Student: The target is a universal stress protein from Nitrospirota. Its site is mostly helical, with hydrophobic side chains bordered by loops bearing aspartates.

Target sequence: MYKRILVAFDGSRYSNKAVKEAVDLAKVSGAELLIVTAVDITDEFESQAPGLTDKMTEKAKKLLDKVTKKIAAVNIKINGEVHVGDPFDVIVNIAKRKKADLIVMGSHGRTGIVRLLMGSVAARVIGHAPCNVLIVKP

Starting nanobody, numbered sequentially along the chain: EVQLVESGGGLVQAGGSLRLFCAASGFTVSNYPTAWLRQAPGKRREWVALITSGGQTLYADSVKDRFTISRDNAKNTVSLQMNSLKPEDTAIYFCARPGTGSDVLWGQGTQVTVSS

Here is the predicted structure of the unmutated complex.
Amino acid sequence: MYKRILVAFDGSRYSNKAVKEAVDLAKVSGAELLIVTAVDITDEFESQAPGLTDKMTEKAKKLLDKVTKKIAAVNIKINGEVHVGDPFDVIVNIAKRKKADLIVMGSHGRTGIVRLLMGSVAARVIGHAPCNVLIVKP
Amino acid sequence: EVQLVESGGGLVQAGGSLRLFCAASGFTVSNYPTAWLRQAPGKRREWVALITSGGQTLYADSVKDRFTISRDNAKNTVSLQMNSLKPEDTAIYFCARPGTGSDVLWGQGTQVTVSS
């Protein structure tokens, strides 16, 4: 029985479907839901493009608020967090710190088998996660 | 091995339109954010538009409603449609991969010149 589910959210149709699956699991298990969005930009790049990190963070928070309010009518405890950093590091580190017992992620649809195998965040998370990972297919 | 290559720059009259392309090789463009930046003569490089890996778009206030960033996953490209061009849009335009999943990657830039 899951107690704390982390779902990765980036606003894509894949991550929206992952959120729906995570909500269903949280309802059945009584788990808390933590929705995490990573703002994927380096300090090095921010120094060359000042203000971009703040704009990305503002956009991410608005998206996260929208999805959280959309599911607030479901009687489960939901929290949302935005973190700046590599999505892989953000997901794994937050899962460890918050003691998540399940990570839920979407995957990109197939646009050619080779493209799905190269450098995806999901593949890296599966290899290093501190708990089970559920990949939601489109 | 990994590259970004810009194309589509040129000379255009004020009020005109131009489409820039950023071709990615050695990696899948949809796994990362992609940004367009520009540098006008005598000015600092500034970001113009960004598309996240999740498909969310952002624009600098100076180009909002005139420029549109989009991504073609099948061609592994990102484009910048620039409408209602003004002389102050004259700059070298760069595409970049700003994300932390790998080193920051820059294209070499393409010149856009808007004549009055």

How do the two meet?

Tutor: All structures and outcomes here come from prediction rather than experiment. Binder Ala35, Leu37, Ala96, Pro98, Val104 and Trp106 surround target Phe45. Binder Trp47, Leu50 and Leu58 cover the target helix carrying Leu52, Lys55 and Met56, while CDR3 runs along target Asp40 to Thr42. Each trial mutates the running best nanobody.

Student: What happens in trial 1, with Tyr32Asn and Gly54Ala?

Tutor: Tyr32 in CDR1 grazes target Gly119, and Gly54 in CDR2 skims target Asp10 to Ser12. The pair is predicted to be deleterious. Ala54 rests against target Asp10 and Ser12, but Asn32 has no stable partner and binder Pro33 leaves target Asp40. The tyrosine may help position CDR1.

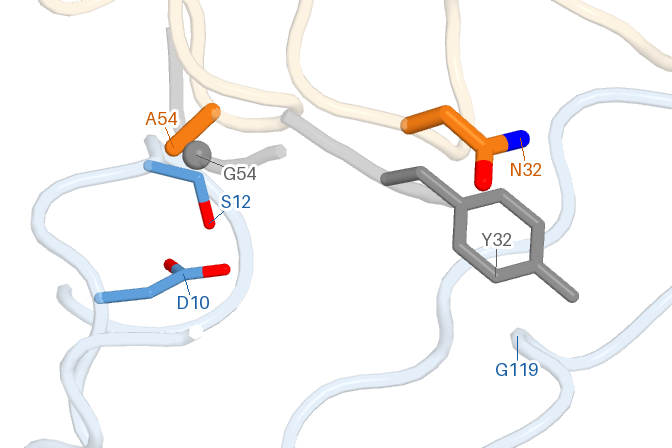
Gly54Ala and Tyr32Asn near target Asp10, Ser12 and Gly119, with old side chains gray, new ones orange and target residues blue. Here and below, any dashes link polar atoms that lie close in one sampled model; the text counts only contacts that most of the models share.

Student: Trial 2 is Phe27Gln with Ala96Val. How does it fare?

Tutor: Phe27 in CDR1 has no lasting target contact, while Ala96 in CDR3 touches target Phe45. The modelled interaction gets far weaker, and no reliable pose emerges. Valine may crowd Phe45, or losing the binder's aromatic ring may unsettle CDR1.

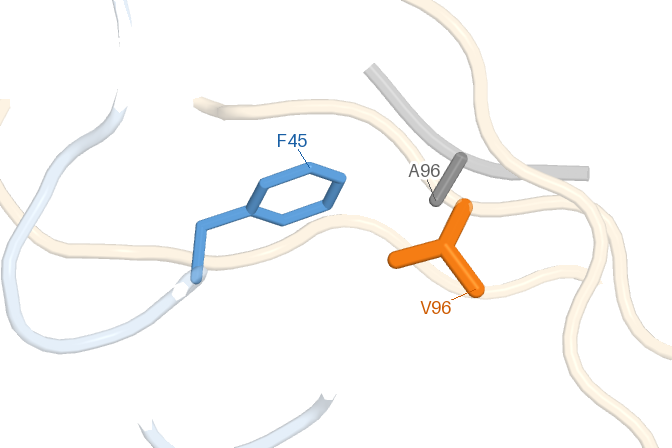
Ala96Val beside target Phe45.

Student: And Thr28Val with Gly101Asn in trial 3?

Tutor: Thr28 in CDR1 brushes target Arg115, and Gly101 in CDR3 brushes target Asp40 and Asp86. This is predicted to be neutral, so the starting design stays. Val28 holds no contact and Asn101 only grazes target Asp86 and Arg124, suggesting little is gained or lost.

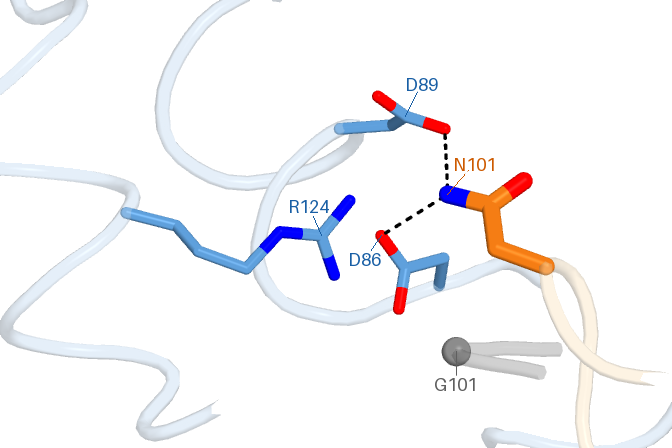
Gly101Asn with target Asp86, Asp89 and Arg124.

Student: What about trial 4, Tyr32Leu and Leu50Pro?

Tutor: Tyr32 just reaches target Gly119, whereas Leu50 in CDR2 lies against target Leu52 and Met56. The mutations are expected to reduce affinity greatly. The binder cannot be placed with confidence, perhaps because proline distorts the strand leading into CDR2.

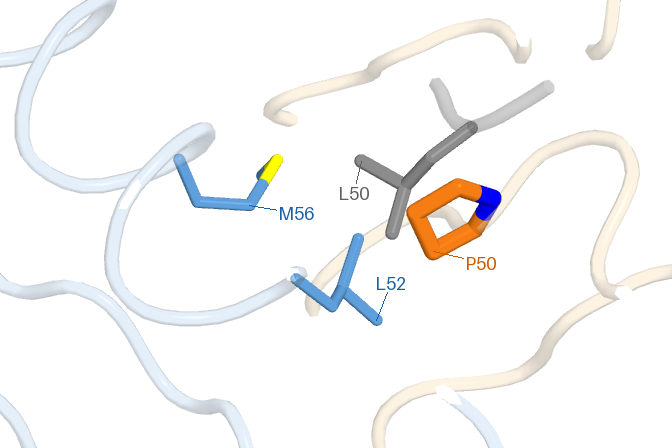
Leu50Pro beside target Leu52 and Met56.

Student: Trial 5 brings Gly99His and Gly101Arg. What follows?

Tutor: Both CDR3 glycines touch lightly, Gly99 at target Asp40 to Thr42 and Gly101 at target Asp40 and Asp86. The modelled interaction gets stronger, making this the running best. His99 hydrogen-bonds to target Asp40, and Arg101 forms salt bridges with target Asp86 and Asp89, though near the target's like-charged Arg124. Binder Arg45 and Thr100 gain hydrogen bonds to target Gln48 and the Ile41 backbone, respectively. These polar gains seem to outweigh packing lost by binder Leu50 and Ala96.

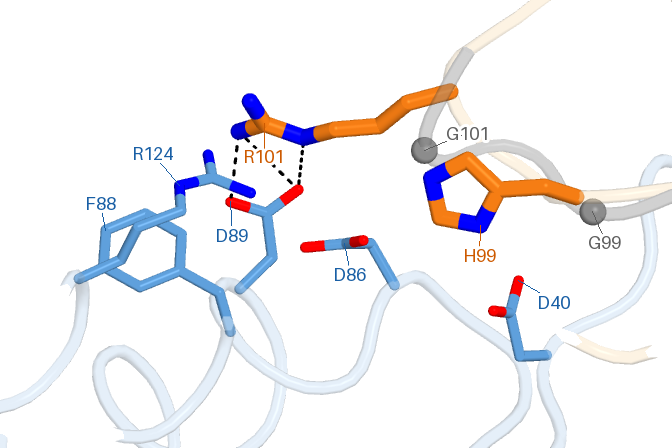
Gly99His and Gly101Arg near target Asp40, Asp86, Asp89 and Arg124, with the old binder laid onto the new pose.

Student: And trial 6, Thr100Gly with Arg101Gly?

Tutor: Thr100 hydrogen-bonds to target Asp40 and Ile41 and leans on Gly85 and Asp86, while Arg101 holds those salt bridges. The change is expected to enhance affinity, so the running best now carries His99 and Gly100, with Gly101 restored. Gly100 keeps the backbone bond to target Asp40, and Gly101 only grazes Asp86. Binder Ala96 regains target Phe45, while binder Arg45 loses its bond. The contacts hardly explain the gain, though a more flexible loop may settle better.

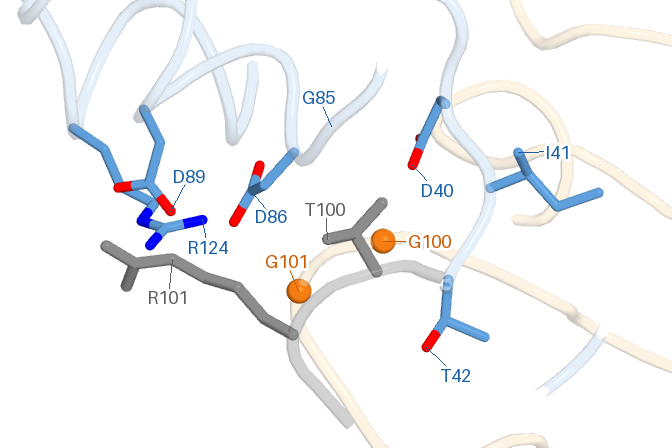
Thr100Gly and Arg101Gly with target Asp40, Ile41, Asp86 and Asp89.

Student: What do Ser30Gly and Ser53Thr do in trial 7?

Tutor: Ser30 in CDR1 skims target His108, and Ser53 in CDR2 skims target Asp10. Predicted affinity is about unchanged, and neither mutation is kept. Gly30 has no stable contact and Thr53 lightly meets target Asp10 and Asp40, so both positions look peripheral.

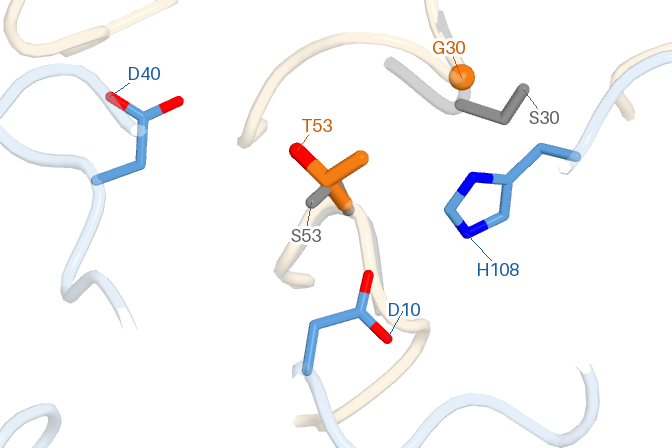
Ser53Thr and Ser30Gly near target Asp10, Asp40 and His108.

Student: How about trial 8, Thr28Gln and Pro33His?

Tutor: Thr28 now has no regular partner, while Pro33 in CDR1 sits against target Asp40. The pair is predicted to be strongly deleterious. Gln28 adds no contact. His33 reaches target Asp40 and Met56, but the backbone hydrogen bond between binder Pro98 and target Thr42 disappears. The larger ring may displace CDR3.

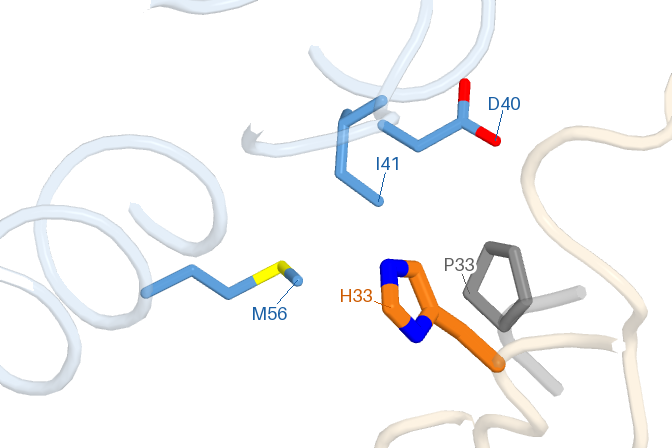
Pro33His with target Asp40, Ile41 and Met56.

Student: Trial 9 combines His99Leu and Gly100Thr. What is predicted?

Tutor: His99 touches target Asp40 and Asp86, and both it and the Gly100 backbone hydrogen-bond to Asp40. The modelled interaction becomes much weaker, without a trustworthy pose. Leucine's side chain cannot hydrogen-bond, which makes it the likelier cause, since earlier designs accommodate Thr100.

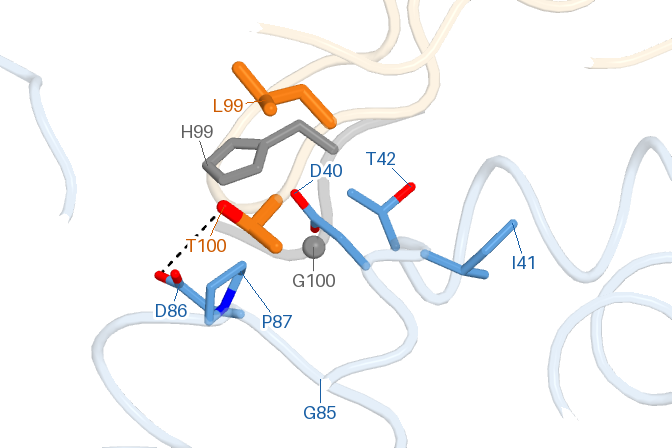
His99Leu and Gly100Thr near target Asp40, Thr42 and Asp86.

Student: And Ala35His with Gly101Ser in trial 10?

Tutor: Ala35 in CDR1 adjoins target Phe45, and Gly101 grazes target Asp86. This is expected to reduce affinity. His35 still meets Phe45 and Ser101 brushes target Thr42, but the binder shifts. Despite new hydrogen bonds at the edge, binder Leu37 loses target Phe45, and binder Trp47 and Asp61 lose target Lys55. Histidine is probably too bulky here.

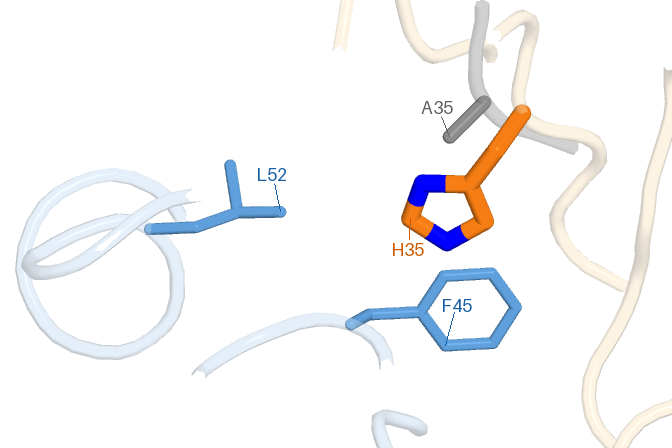
Ala35His beside target Phe45 and Leu52.

Student: What of trial 11, Gly100Pro and Gly101Asp?

Tutor: Gly100 bonds through its backbone to target Asp40, with Gly101 just touching target Asp86. These mutations are predicted to be severely deleterious, leaving the pose uncertain. Proline has no backbone NH to donate, and aspartate may be repelled by this acidic patch.

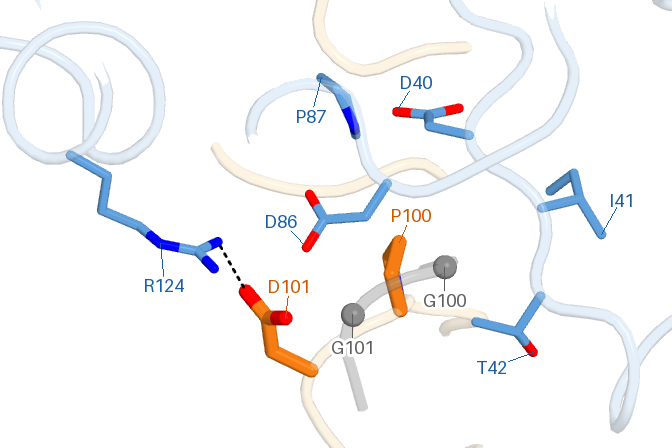
Gly100Pro and Gly101Asp near target Asp40, Asp86 and Arg124.

Student: Trial 12 has Leu50Ile and Ser53Ala. How does it compare?

Tutor: Leu50 contacts target Met56, and Ser53 skims target Asp10. The result is predicted to be neutral, and the running best stands. Ile50 meets target Leu52 and Met56, while Ala53 still skims Asp10. A similarly sized hydrophobic side chain apparently serves equally well at position 50.

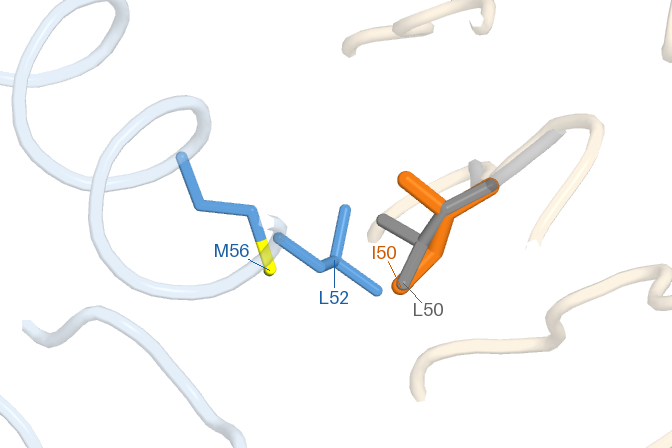
Leu50Ile with target Leu52 and Met56.

Student: And trial 13, Phe27Leu with Gly54Asn?

Tutor: Phe27 has no settled target partner, and Gly54 lightly touches target Asp10 to Ser12. The pair is expected to reduce affinity sharply. Asn54 hydrogen-bonds to target Asp10 and meets Arg110, yet binder Gln56 loses target Leu63 and binder Ala96 loses target Phe45. Asparagine may nudge the binder, or Leu27, also without a partner, may support CDR1 poorly.

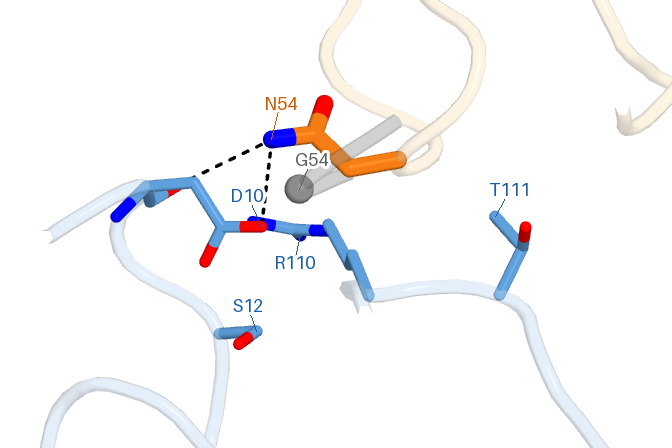
Gly54Asn near target Asp10, Ser12 and Arg110.

Student: What happens with Leu50Asn and Gly101Tyr in trial 14?

Tutor: Leu50 rests on target Met56, while Gly101 brushes target Asp86. The modelled interaction gets far weaker, with no dependable placement. Asparagine probably suits the hydrophobic helix face badly, and tyrosine could also crowd CDR3.

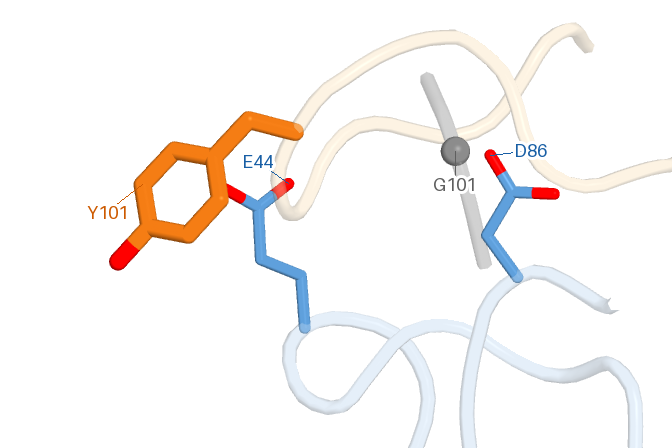
Gly101Tyr near target Glu44 and Asp86, with the variant laid onto the earlier design's pose.

Student: How about Tyr32Gly and Ser53Ala in trial 15?

Tutor: Tyr32 now lacks a persistent contact, and Ser53 grazes target Asp10. Together the mutations are predicted to be deleterious. Gly32 skims target Asp40 and the pose moves, separating binder Leu37 from target Phe45 and breaking the hydrogen bonds of binder Pro98 and His99. Ala53 still grazes Asp10 and is tolerated in trial 12, which points to a structural role for Tyr32.

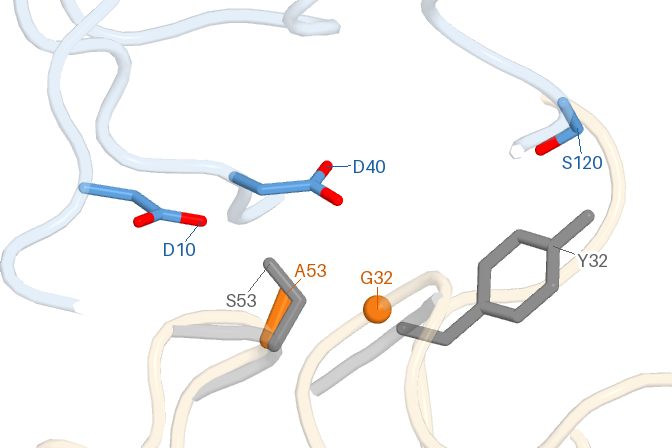
Tyr32Gly and Ser53Ala with target Asp10, Asp40 and Ser120.

Student: Trial 16 pairs His99Arg with Gly100Thr. What results?

Tutor: His99 and Gly100 both hydrogen-bond to target Asp40. Replacing them is expected to reduce affinity greatly. Arg99 trades that bond for a salt bridge to target Asp86, close to the target's positive Arg124. Thr100 keeps the backbone bond and adds one to target Ile41, but binder Pro98 loses its bond to target Thr42. Arginine may be too long to keep the loop aligned.

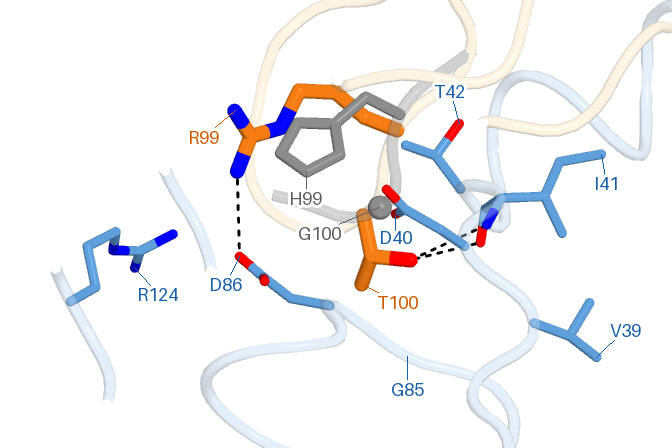
His99Arg and Gly100Thr near target Asp40, Thr42, Asp86 and Arg124.

Student: And Leu50Tyr with Leu58Phe in trial 17?

Tutor: Both CDR2 leucines touch target Met56, and Leu58 also meets target Lys55. The modelled interaction gets weaker. Both rings spread across more of the target, and Tyr50 bonds to its Asp40 backbone. However, the binder shifts, and its Gln56, Ala96 and Pro98 lose target Leu63, Phe45 and Ile41, respectively. The extra bulk seems to cost more than it adds.

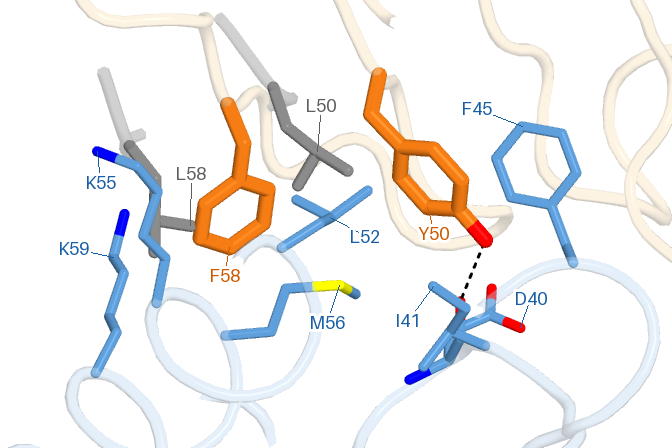
Leu50Tyr and Leu58Phe with target Asp40, Phe45, Leu52, Lys55 and Met56.

Student: What do Gly100Glu and Asp103His do in trial 18?

Tutor: Gly100 bonds to target Asp40, while Asp103 in CDR3 sits near the like-charged target Glu44. The combination is predicted to be highly deleterious. His103 hydrogen-bonds to target Thr42 and Glu44, but Glu100 has no stable contact. Repulsion from the target's aspartates may push that part of the loop away.

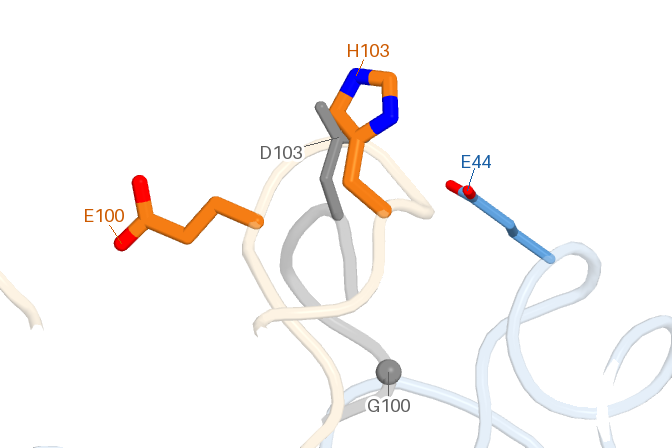
Gly100Glu and Asp103His with target Glu44, the old binder laid onto the new pose.

Student: Which design is best overall?

Tutor: The one from trial 6, which differs from the start by Gly99His and Thr100Gly. Its modelled interaction is far stronger than the starting one, and its interface is confidently predicted.

Its sequence: EVQLVESGGGLVQAGGSLRLFCAASGFTVSNYPTAWLRQAPGKRREWVALITSGGQTLYADSVKDRFTISRDNAKNTVSLQMNSLKPEDTAIYFCARPHGGSDVLWGQGTQVTVSS

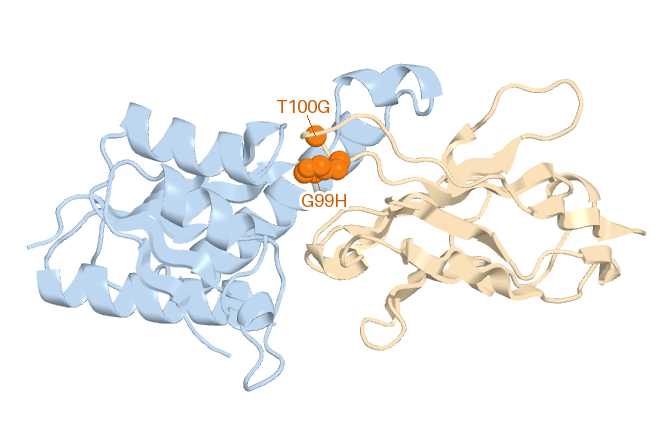
The whole final complex, with the target pale blue, the binder pale orange and the changes Gly99His and Thr100Gly as orange spheres.

Student: So what does this target want from a binder?

Tutor: The predictions favor a snug hydrophobic pocket for target Phe45, with small binder residues at 35 and 96 alongside Leu37, Pro98, Val104 and Trp106. Against the target helix bearing Met56, they favor binder Trp47, leucine or isoleucine at 50, and Leu58, with binder Asp61 pairing with target Lys55. Along target Asp40 to Thr42, they favor binder Pro33, the Pro98 backbone bond, a hydrogen-bonding histidine at 99 and glycines at 100 and 101.

Since the mutations come in pairs, individual preferences are inferences. Still, the predictions argue against bulk at binder positions 33, 35 and 96, proline or asparagine at 50, leucine or arginine at 99, and proline or acidic residues at the CDR3 tip. They also favor keeping binder Phe27, Tyr32 and Gly54, which may shape the loops, and preserving the existing fit over adding contacts that displace it.